# Fitting a nanobody to a LytTR family regulator

A surface that mixes hydrocarbon with polar groups poses a chemical problem: a binder must exclude water from the former without leaving the latter short of partners. Here the surface belonged to a LytTR family transcriptional regulator from Rhodocytophaga rosea, possibly a single domain of it. All structures and binding outcomes below were computed, not measured.

Target: MLCLYSEEKETFVLTHDNKTYLIDLSLDKLAEQLPASLFFRANRKFIVAATIVNSMQADTYGKLLVHLKAHPKLPPNLTISRDKAPAFRQWLKR

Starting nanobody: QVQLQESGGGLVQAGGSLRLSCAASGNSFSLLLMGWYRQAPGKEREFVAAIFLSGSTHYADSVKGRFTISRDNAKNTVYLQMNSLKPEDTAVYYCASILFNYWGQGTQVTVSS

Computed backbone of the complex, before any changes:
């Protein structure tokens, strides 16, 4: 399982076999339920597994630009807010 | 569409062991990520362990090394082996299909000193 994302107020899971499934839960509810060691709420639109993170770099404002594994259903990167950046770095170290 | 039934709870002395079972019905997609959660009186429900359909596992820090989650995909059954039980493990334990928000009725585990 690669990530969960919101699109047009619907929630989807993208799996390792490149299939997309509709999930009848919001990302907010999923963030409460999902094991925090497995998944990180990267921003309003994405919950990610560590396996899709290729690299990251900080900007001058302390936000993280995270480059994702190449996939047709994923953007090439996503942004993590300054407030969440320290937690994301610590989550990835494990 | 998914039905979950826990069993195996009970009363056990501290240091003892219990094995919980969760019989699941549903298609393999609905069982992609299965887990155990627990809720003690007056506390919020907390994550215990999870297992993917592939067999990959994850644990809460408080149970690592003591609890083992497993699954038998041929029987659509998920297990929680609980060893070295402590009084603080006392709770109602719930089986869940995490991505689809299906929950069992819960099984009581009570660990006496």
């Amino acid at each position: 399982m690669l990530c969960l994302y919101s699109e047009e107020k619907e929630t989807f899971v993208l799996t390792h076999d490149n299939k997309t499934y509709l999930i009848d839960l919001s990302l907010d509810k999923l963030a409460e339920q999902l094991p925090a060691s497995l998944f990180f709420r990267a921003n309003r639109k994405f919950i990610v597994a560590a396996t899709i993170v290729n690299s990251m770099q900080a900007d001058t404002y302390g936000k993280l630009l995270v480059h994702l594994k190449a996939h047709p259903k994923l953007p090439p990167n996503l942004t993590i807010s300054r407030d969440k950046a320290p937690a994301f770095r610590q989550w990835l170290k494990r | 569409q998914v039905q979950l039934q826990e069993s195996g709870g009970g009363l056990v002395q501290a240091g003892g062991s219990l094995r919980l079972s969760c019989a699941a019905s549903g298609n393999s997609f609905s069982l992609l990520l299965m887990g155990w959660y627990r809720q003690a009186p007056g506390k919020e429900r907390e994550f215990v362990a999870a297992i993917f359909l592939s067999g990959s596992t994850h644990y809460a820090d408080s149970v690592k090394g003591r609890f083992t989650i497993s699954r038998d995909n041929a029987k659509n059954t998920v297990y929680l082996q609980m060893n070295s039980l402590k009084p603080e493990d006392t709770a109602v334990y719930y089986c869940a299909s995490i991505l689809f928000n299906y929950w069992g009725q819960g099984t009581q585990v009570t660990v006496s000193s």

Numbering is sequential along each chain, and all mutations are in the binder. Each mutant was built on and compared with the incumbent, the best design so far.

## p.Leu99Phe

Binder Leu99, in CDR3, rested against target Ile23. For the p.Leu99Phe mutant, predicted binding improved, making it the incumbent. The ring kept that contact and reached target Leu4, Val13, Leu34 and Phe39, probably burying more of this hydrophobic patch.

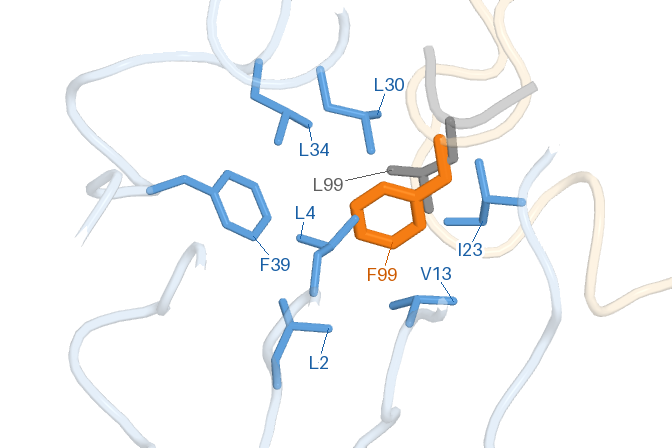
p.Leu99Phe, with the old side chain gray, the new one orange, and target residues including Leu4, Val13, Ile23 and Phe39 blue. Throughout, dashed lines are the polar contacts of just the one model drawn; the description keeps to bonds found in a majority of the models.

## p.Leu33Val

Binder Leu33, in CDR1, lay against target Phe39. With p.Leu33Val, predicted binding fell sharply. No reliable complex emerged; the shorter valine may have been unable to reach the ring.

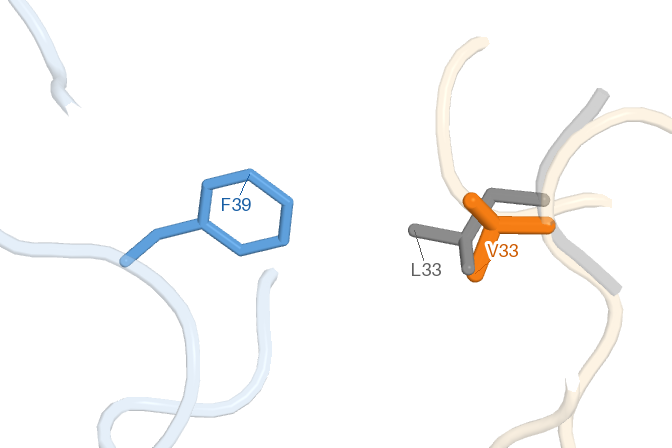
p.Leu33Val beside target Phe39.

## p.Tyr59Arg + p.Phe99Ile

Binder Tyr59 grazed target Ser37, while Phe99 covered the hydrophobic patch. The double mutant was expected to bind about as avidly as the incumbent, which stayed. Arg59 found no lasting partner, Ile99 retained only target Val13 and Ile23, and the salt bridge from binder Asp61 to target Arg94 disappeared. New packing, of binder Ile98 on target Leu34 and binder Phe100 on target Tyr21, may have compensated.

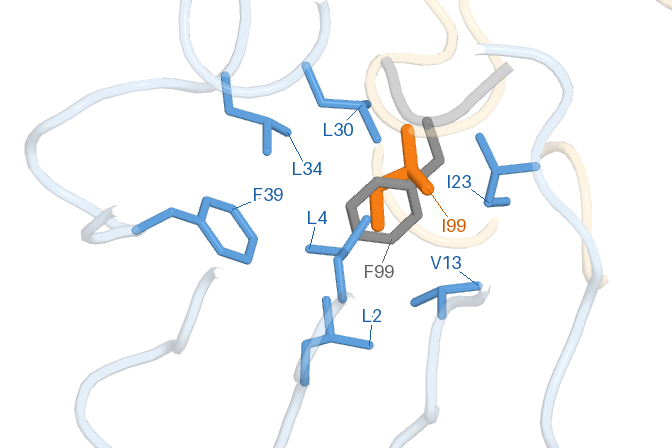
p.Phe99Ile among target Leu4, Val13, Ile23, Leu34 and Phe39.

## p.Phe29Tyr + p.Ser54Ala

Binder Phe29 leaned on target Tyr21; Ser54 had no persistent contact. With this pair, the binder ended up with predicted binding much as before, and neither mutation was kept. Tyr29 preserved the aromatic contact and Ala54 remained unengaged, consistent with little chemical change.

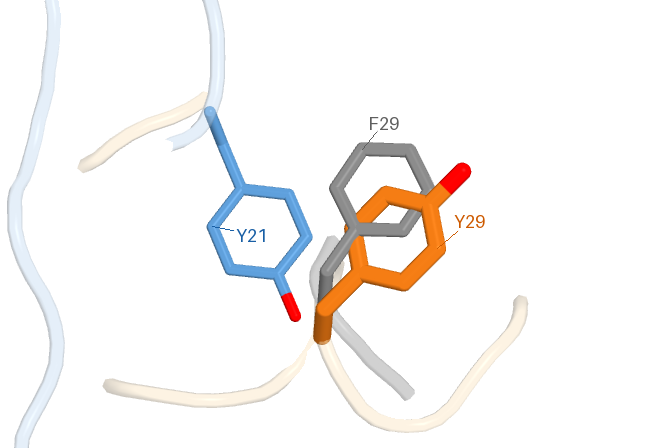
p.Phe29Tyr beside target Tyr21.

## p.Phe52Ser

Binder Phe52, in CDR2, sat against target Leu2 and Leu38. Following p.Phe52Ser, the target was predicted to be bound far worse. The binder had no dependable placement, plausibly because a small hydroxyl side chain could not cover those leucines.

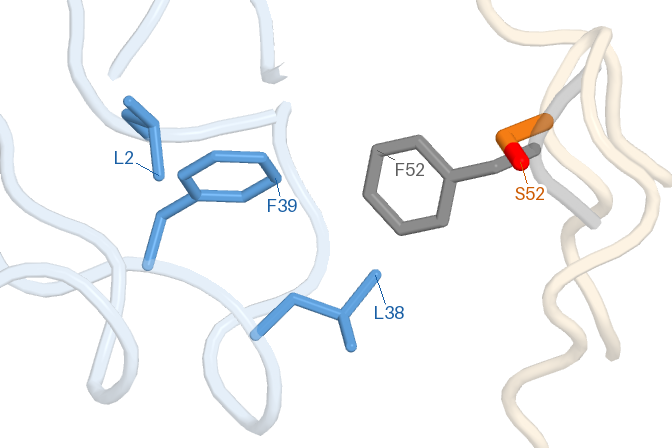
p.Phe52Ser near target Leu2, Leu38 and Phe39.

## p.Leu32Met + p.Phe100Trp

Binder Leu32 touched target Thr15 and Tyr21, and Phe100 touched target Ile23. For this mutant, the modelled interface was weaker. The binder shifted, bringing Met32 to target Pro35 and Trp100 to target His16, and the bridge to target Arg94 broke. Either altered shape could have displaced it.

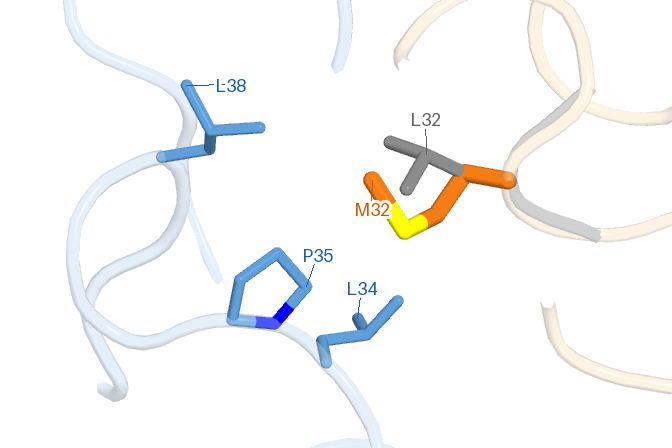
p.Leu32Met near target Leu34, Pro35 and Leu38, with the old binder laid onto the new pose.

## p.Asn101Tyr

Binder Asn101, in CDR3, contacted target Leu25. With p.Asn101Tyr, computed binding went down. Tyr101 met target Lys19 and Tyr21 in a shifted pose that sacrificed contacts with target Phe39, Leu2 and Arg94. The rigid ring perhaps could not fit the original space.

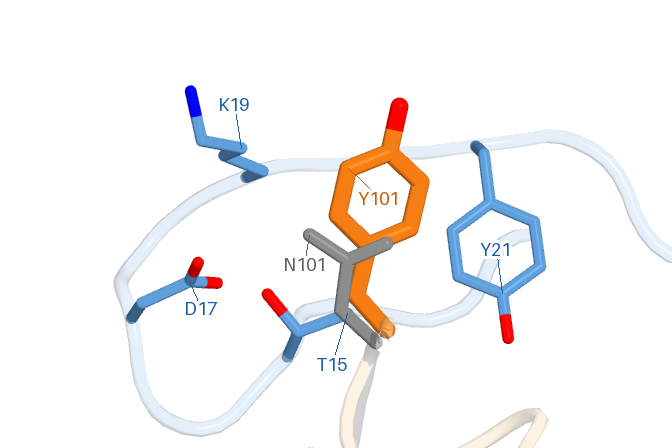
p.Asn101Tyr near target Lys19 and Tyr21, with the old binder laid onto the new pose.

## p.Leu33Trp + p.Phe99Val

Binder Leu33 and Phe99 both touched target Phe39, the latter as part of the wider patch. The double mutant was expected to bind far less avidly. No trustworthy pose was found. Crowding by tryptophan, a gap left by valine, or both could have been responsible.

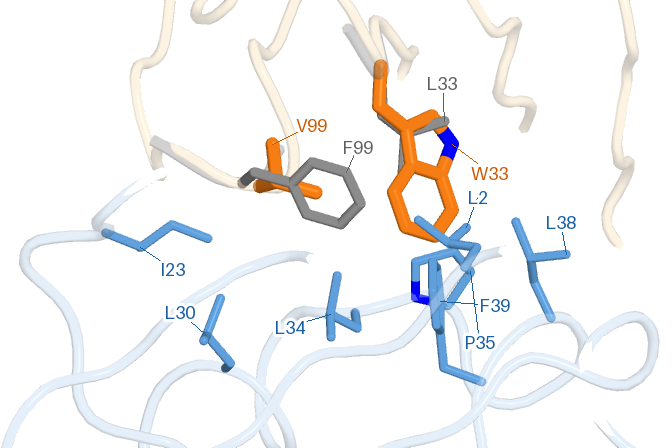
p.Leu33Trp + p.Phe99Val near target Ile23, Leu34 and Phe39, with the mutant laid onto the earlier design's pose.

## p.Ile98Glu

Binder Ile98 made a backbone hydrogen bond to target Gln33. As for p.Ile98Glu, predicted binding ended up much worse, with no credible pose. Glutamate has the same backbone, so the likely cost was placing a charge near nonpolar target Leu34 and Pro35.

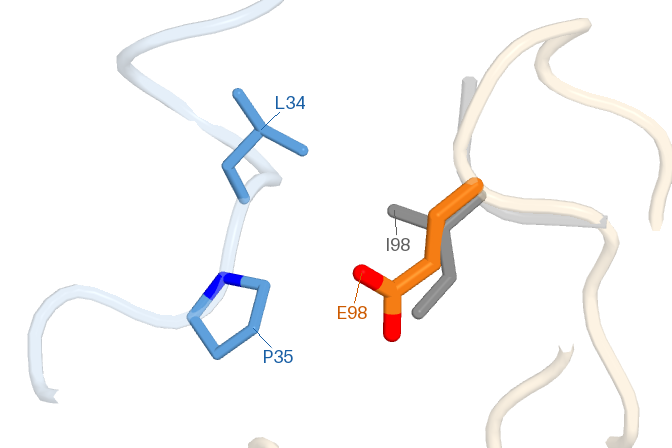
p.Ile98Glu near target Leu34 and Pro35, with the mutant laid onto the earlier design's pose.

## p.Phe29Lys + p.Asn101Leu

Binder Phe29 touched target Tyr21, and Asn101 touched target Leu25. Following these mutations, the target was predicted to be bound better, and both entered the incumbent. Binder Lys29 kept the Tyr21 contact and hydrogen-bonded to the backbone of target Leu22, while Leu101 spanned target Leu25, Leu30 and Gln33. These gains apparently outweighed losing the Ile98 hydrogen bond and the contact between Phe99 and target Ile23, though neither mutation could be credited alone.

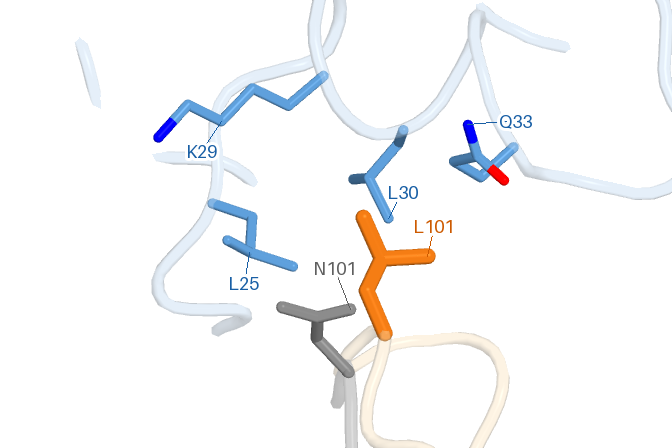
p.Asn101Leu among target Leu25, Lys29, Leu30 and Gln33.

## p.Phe99Val

Binder Phe99 now engaged target Leu4, Val13, Leu34 and Phe39. For the p.Phe99Val mutant, predicted binding was worse. Valine merely brushed these residues and their neighbors, suggesting that it was too small to fill the space.

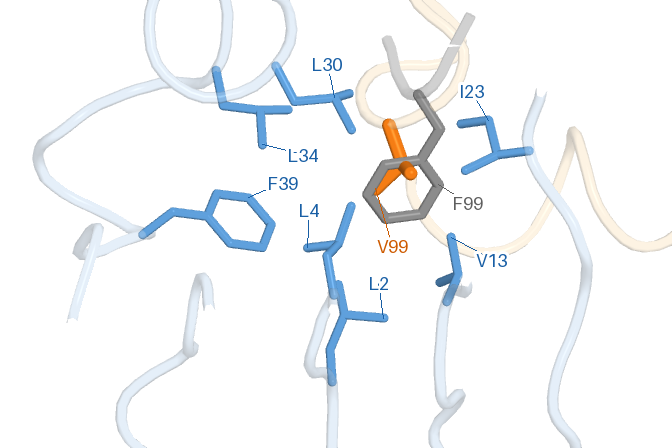
p.Phe99Val among target Leu4, Val13, Leu34 and Phe39.

## p.Phe99Arg

Binder Phe99 again began against that nonpolar patch. With p.Phe99Arg, computed binding dropped steeply and no convincing complex formed. Arginine supplied bulk, but burying its charge among hydrocarbons was probably costly.

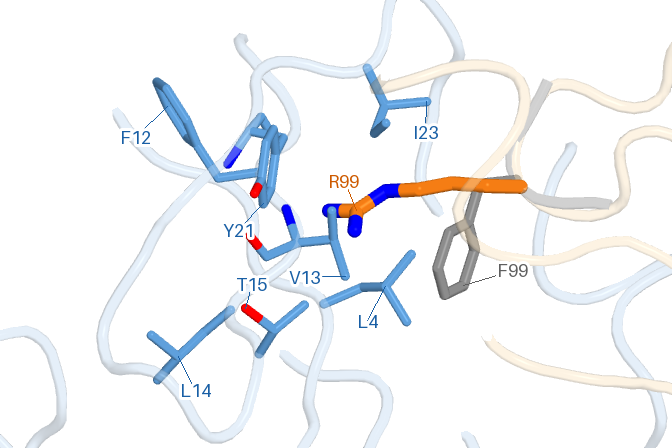
p.Phe99Arg near target Leu4, Val13 and Ile23, with the mutant laid onto the earlier design's pose.

## p.His58Tyr

Binder His58, in CDR2, hydrogen-bonded to target Ser37 and rested on it and Leu38. The binder with p.His58Tyr was expected to bind less avidly. Tyr58 kept Leu38 but bonded to target His16 instead. Binder Phe47 gained target Leu38 as Phe52 lost it, and Leu101 lost target Leu30. The longer side chain seemingly disturbed the surrounding fit.

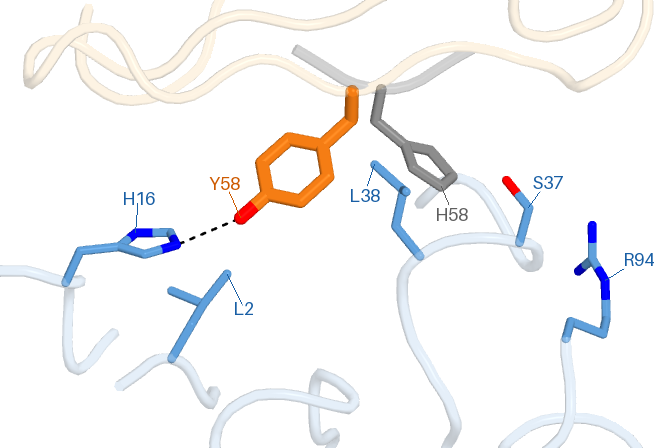
p.His58Tyr among target His16, Ser37 and Leu38.

## p.Leu32Val + p.Leu101Asn

Binder Leu32 touched target Tyr21, and Leu101 spanned target Leu25, Leu30 and Gln33. This pair left the binder with weaker predicted binding. Val32 kept its contact, but Asn101 held only Leu25. The Ile98 hydrogen bond returned, while those from binder Lys29 and His58 vanished. Reduced nonpolar coverage at 101 was a plausible but unisolated cause.

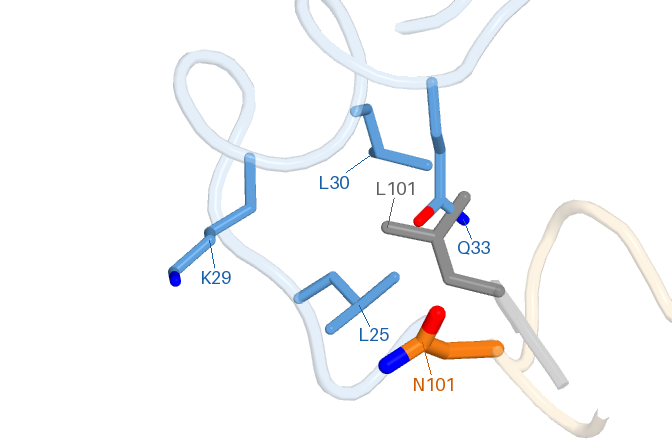
p.Leu101Asn among target Leu25, Lys29, Leu30 and Gln33.

## p.Phe100Ile

Binder Phe100 lay against target Ile23. Following p.Phe100Ile, the target was predicted to be bound better, and the mutant became the incumbent. Ile100 only skimmed target Leu25, so its own contacts did not explain the gain. Removing the ring may have let other residues settle: binder Lys29 reached target Ile23, Phe99 reached target Met1, and Phe52 traded target Leu2 for Met1.

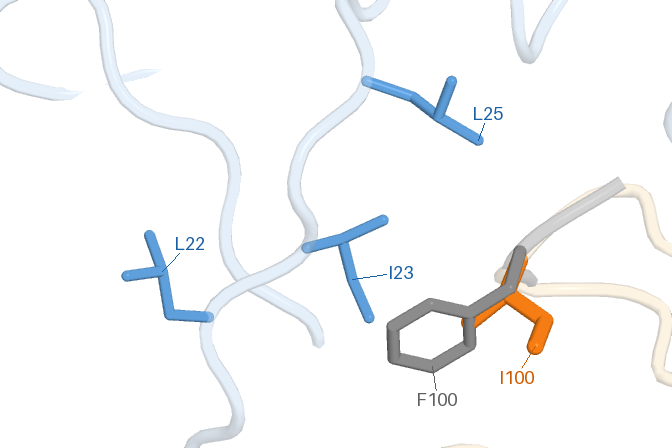
p.Phe100Ile near target Leu22, Ile23 and Leu25.

## p.Phe99Val + p.Leu101Asn

Binder Phe99 touched target Met1 and the hydrophobic patch; Leu101 touched target Leu25, Lys29, Leu30 and Gln33. For this mutant, the modelled interface was far weaker. Val99 met only target Met1 and Ile23, Asn101 only target Leu25 and Gln33, and binder Leu33 lost target Phe39. Thinning neighboring hydrophobic contacts together probably compounded the cost.

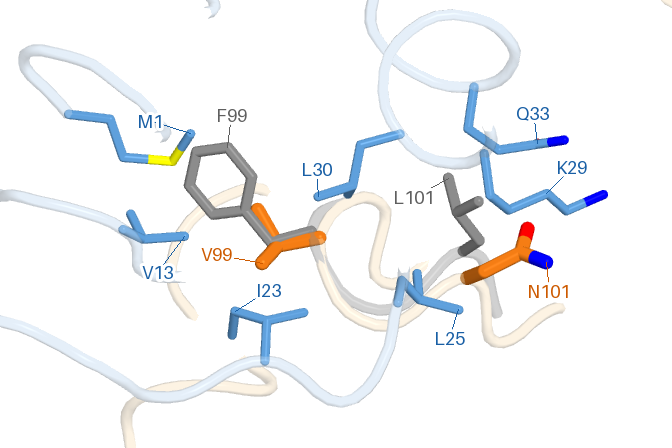
p.Phe99Val + p.Leu101Asn near target Met1, Ile23, Leu25 and Gln33.

## p.Ser28Ala + p.Ser54Gln

Binder Ser28 grazed target Tyr21, and Ser54 grazed target His16. With both mutations, predicted binding rose, and both were kept. Ala28 remained peripheral, whereas Gln54 packed against His16 and hydrogen-bonded to it. Binder Leu32 regained target Thr15, and Phe52 returned from target Met1 to Leu2. Glutamine's longer reach was the likelier explanation, although it was not tested alone.

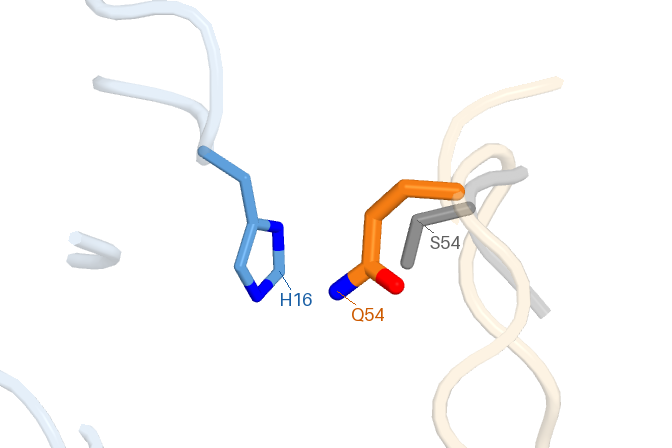
p.Ser54Gln beside target His16.

## The resulting design

This last mutant was the best overall, carrying p.Ser28Ala + p.Phe29Lys + p.Ser54Gln + p.Leu99Phe + p.Phe100Ile + p.Asn101Leu. It was predicted to bind far better than the starting nanobody, through a confidently modelled interface.

Final nanobody: QVQLQESGGGLVQAGGSLRLSCAASGNAKSLLLMGWYRQAPGKEREFVAAIFLQGSTHYADSVKGRFTISRDNAKNTVYLQMNSLKPEDTAVYYCASIFILYWGQGTQVTVSS

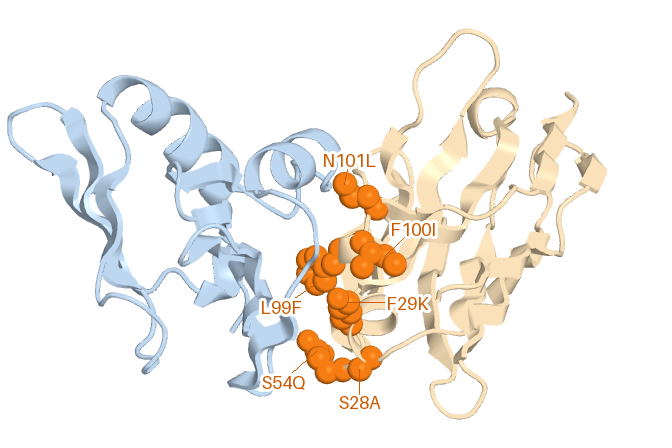
The final complex, with the target pale blue, the binder pale orange and the side chains that differ from the start as orange spheres.

## What the target asked of a binder

The predictions favored a hydrophobic center: binder Phe99 against target Leu2, Leu4, Val13 and Phe39; Leu33 against target Phe39; Phe52 against target Leu2 and Leu38; and Leu101 across target Leu25 and Leu30. At 100, isoleucine was preferred to phenylalanine.

Around that center, the favored design had polar side chains able to reach partners. Binder Lys29 bonded to the target Leu22 backbone and formed a salt bridge with target Asp24, Gln54 paired with target His16, and His58 with target Ser37. In the binder framework, Tyr37, Phe47 and Asp61 engaged the target's Gln33 backbone, Pro35 and Arg94, respectively.

The predictions argued against glutamate at binder position 98, arginine or valine at 99, valine at 33, serine at 52, and tyrosine at 58 or 101. They favored nonpolar side chains sized to their spaces, with charges placed where a partner was available.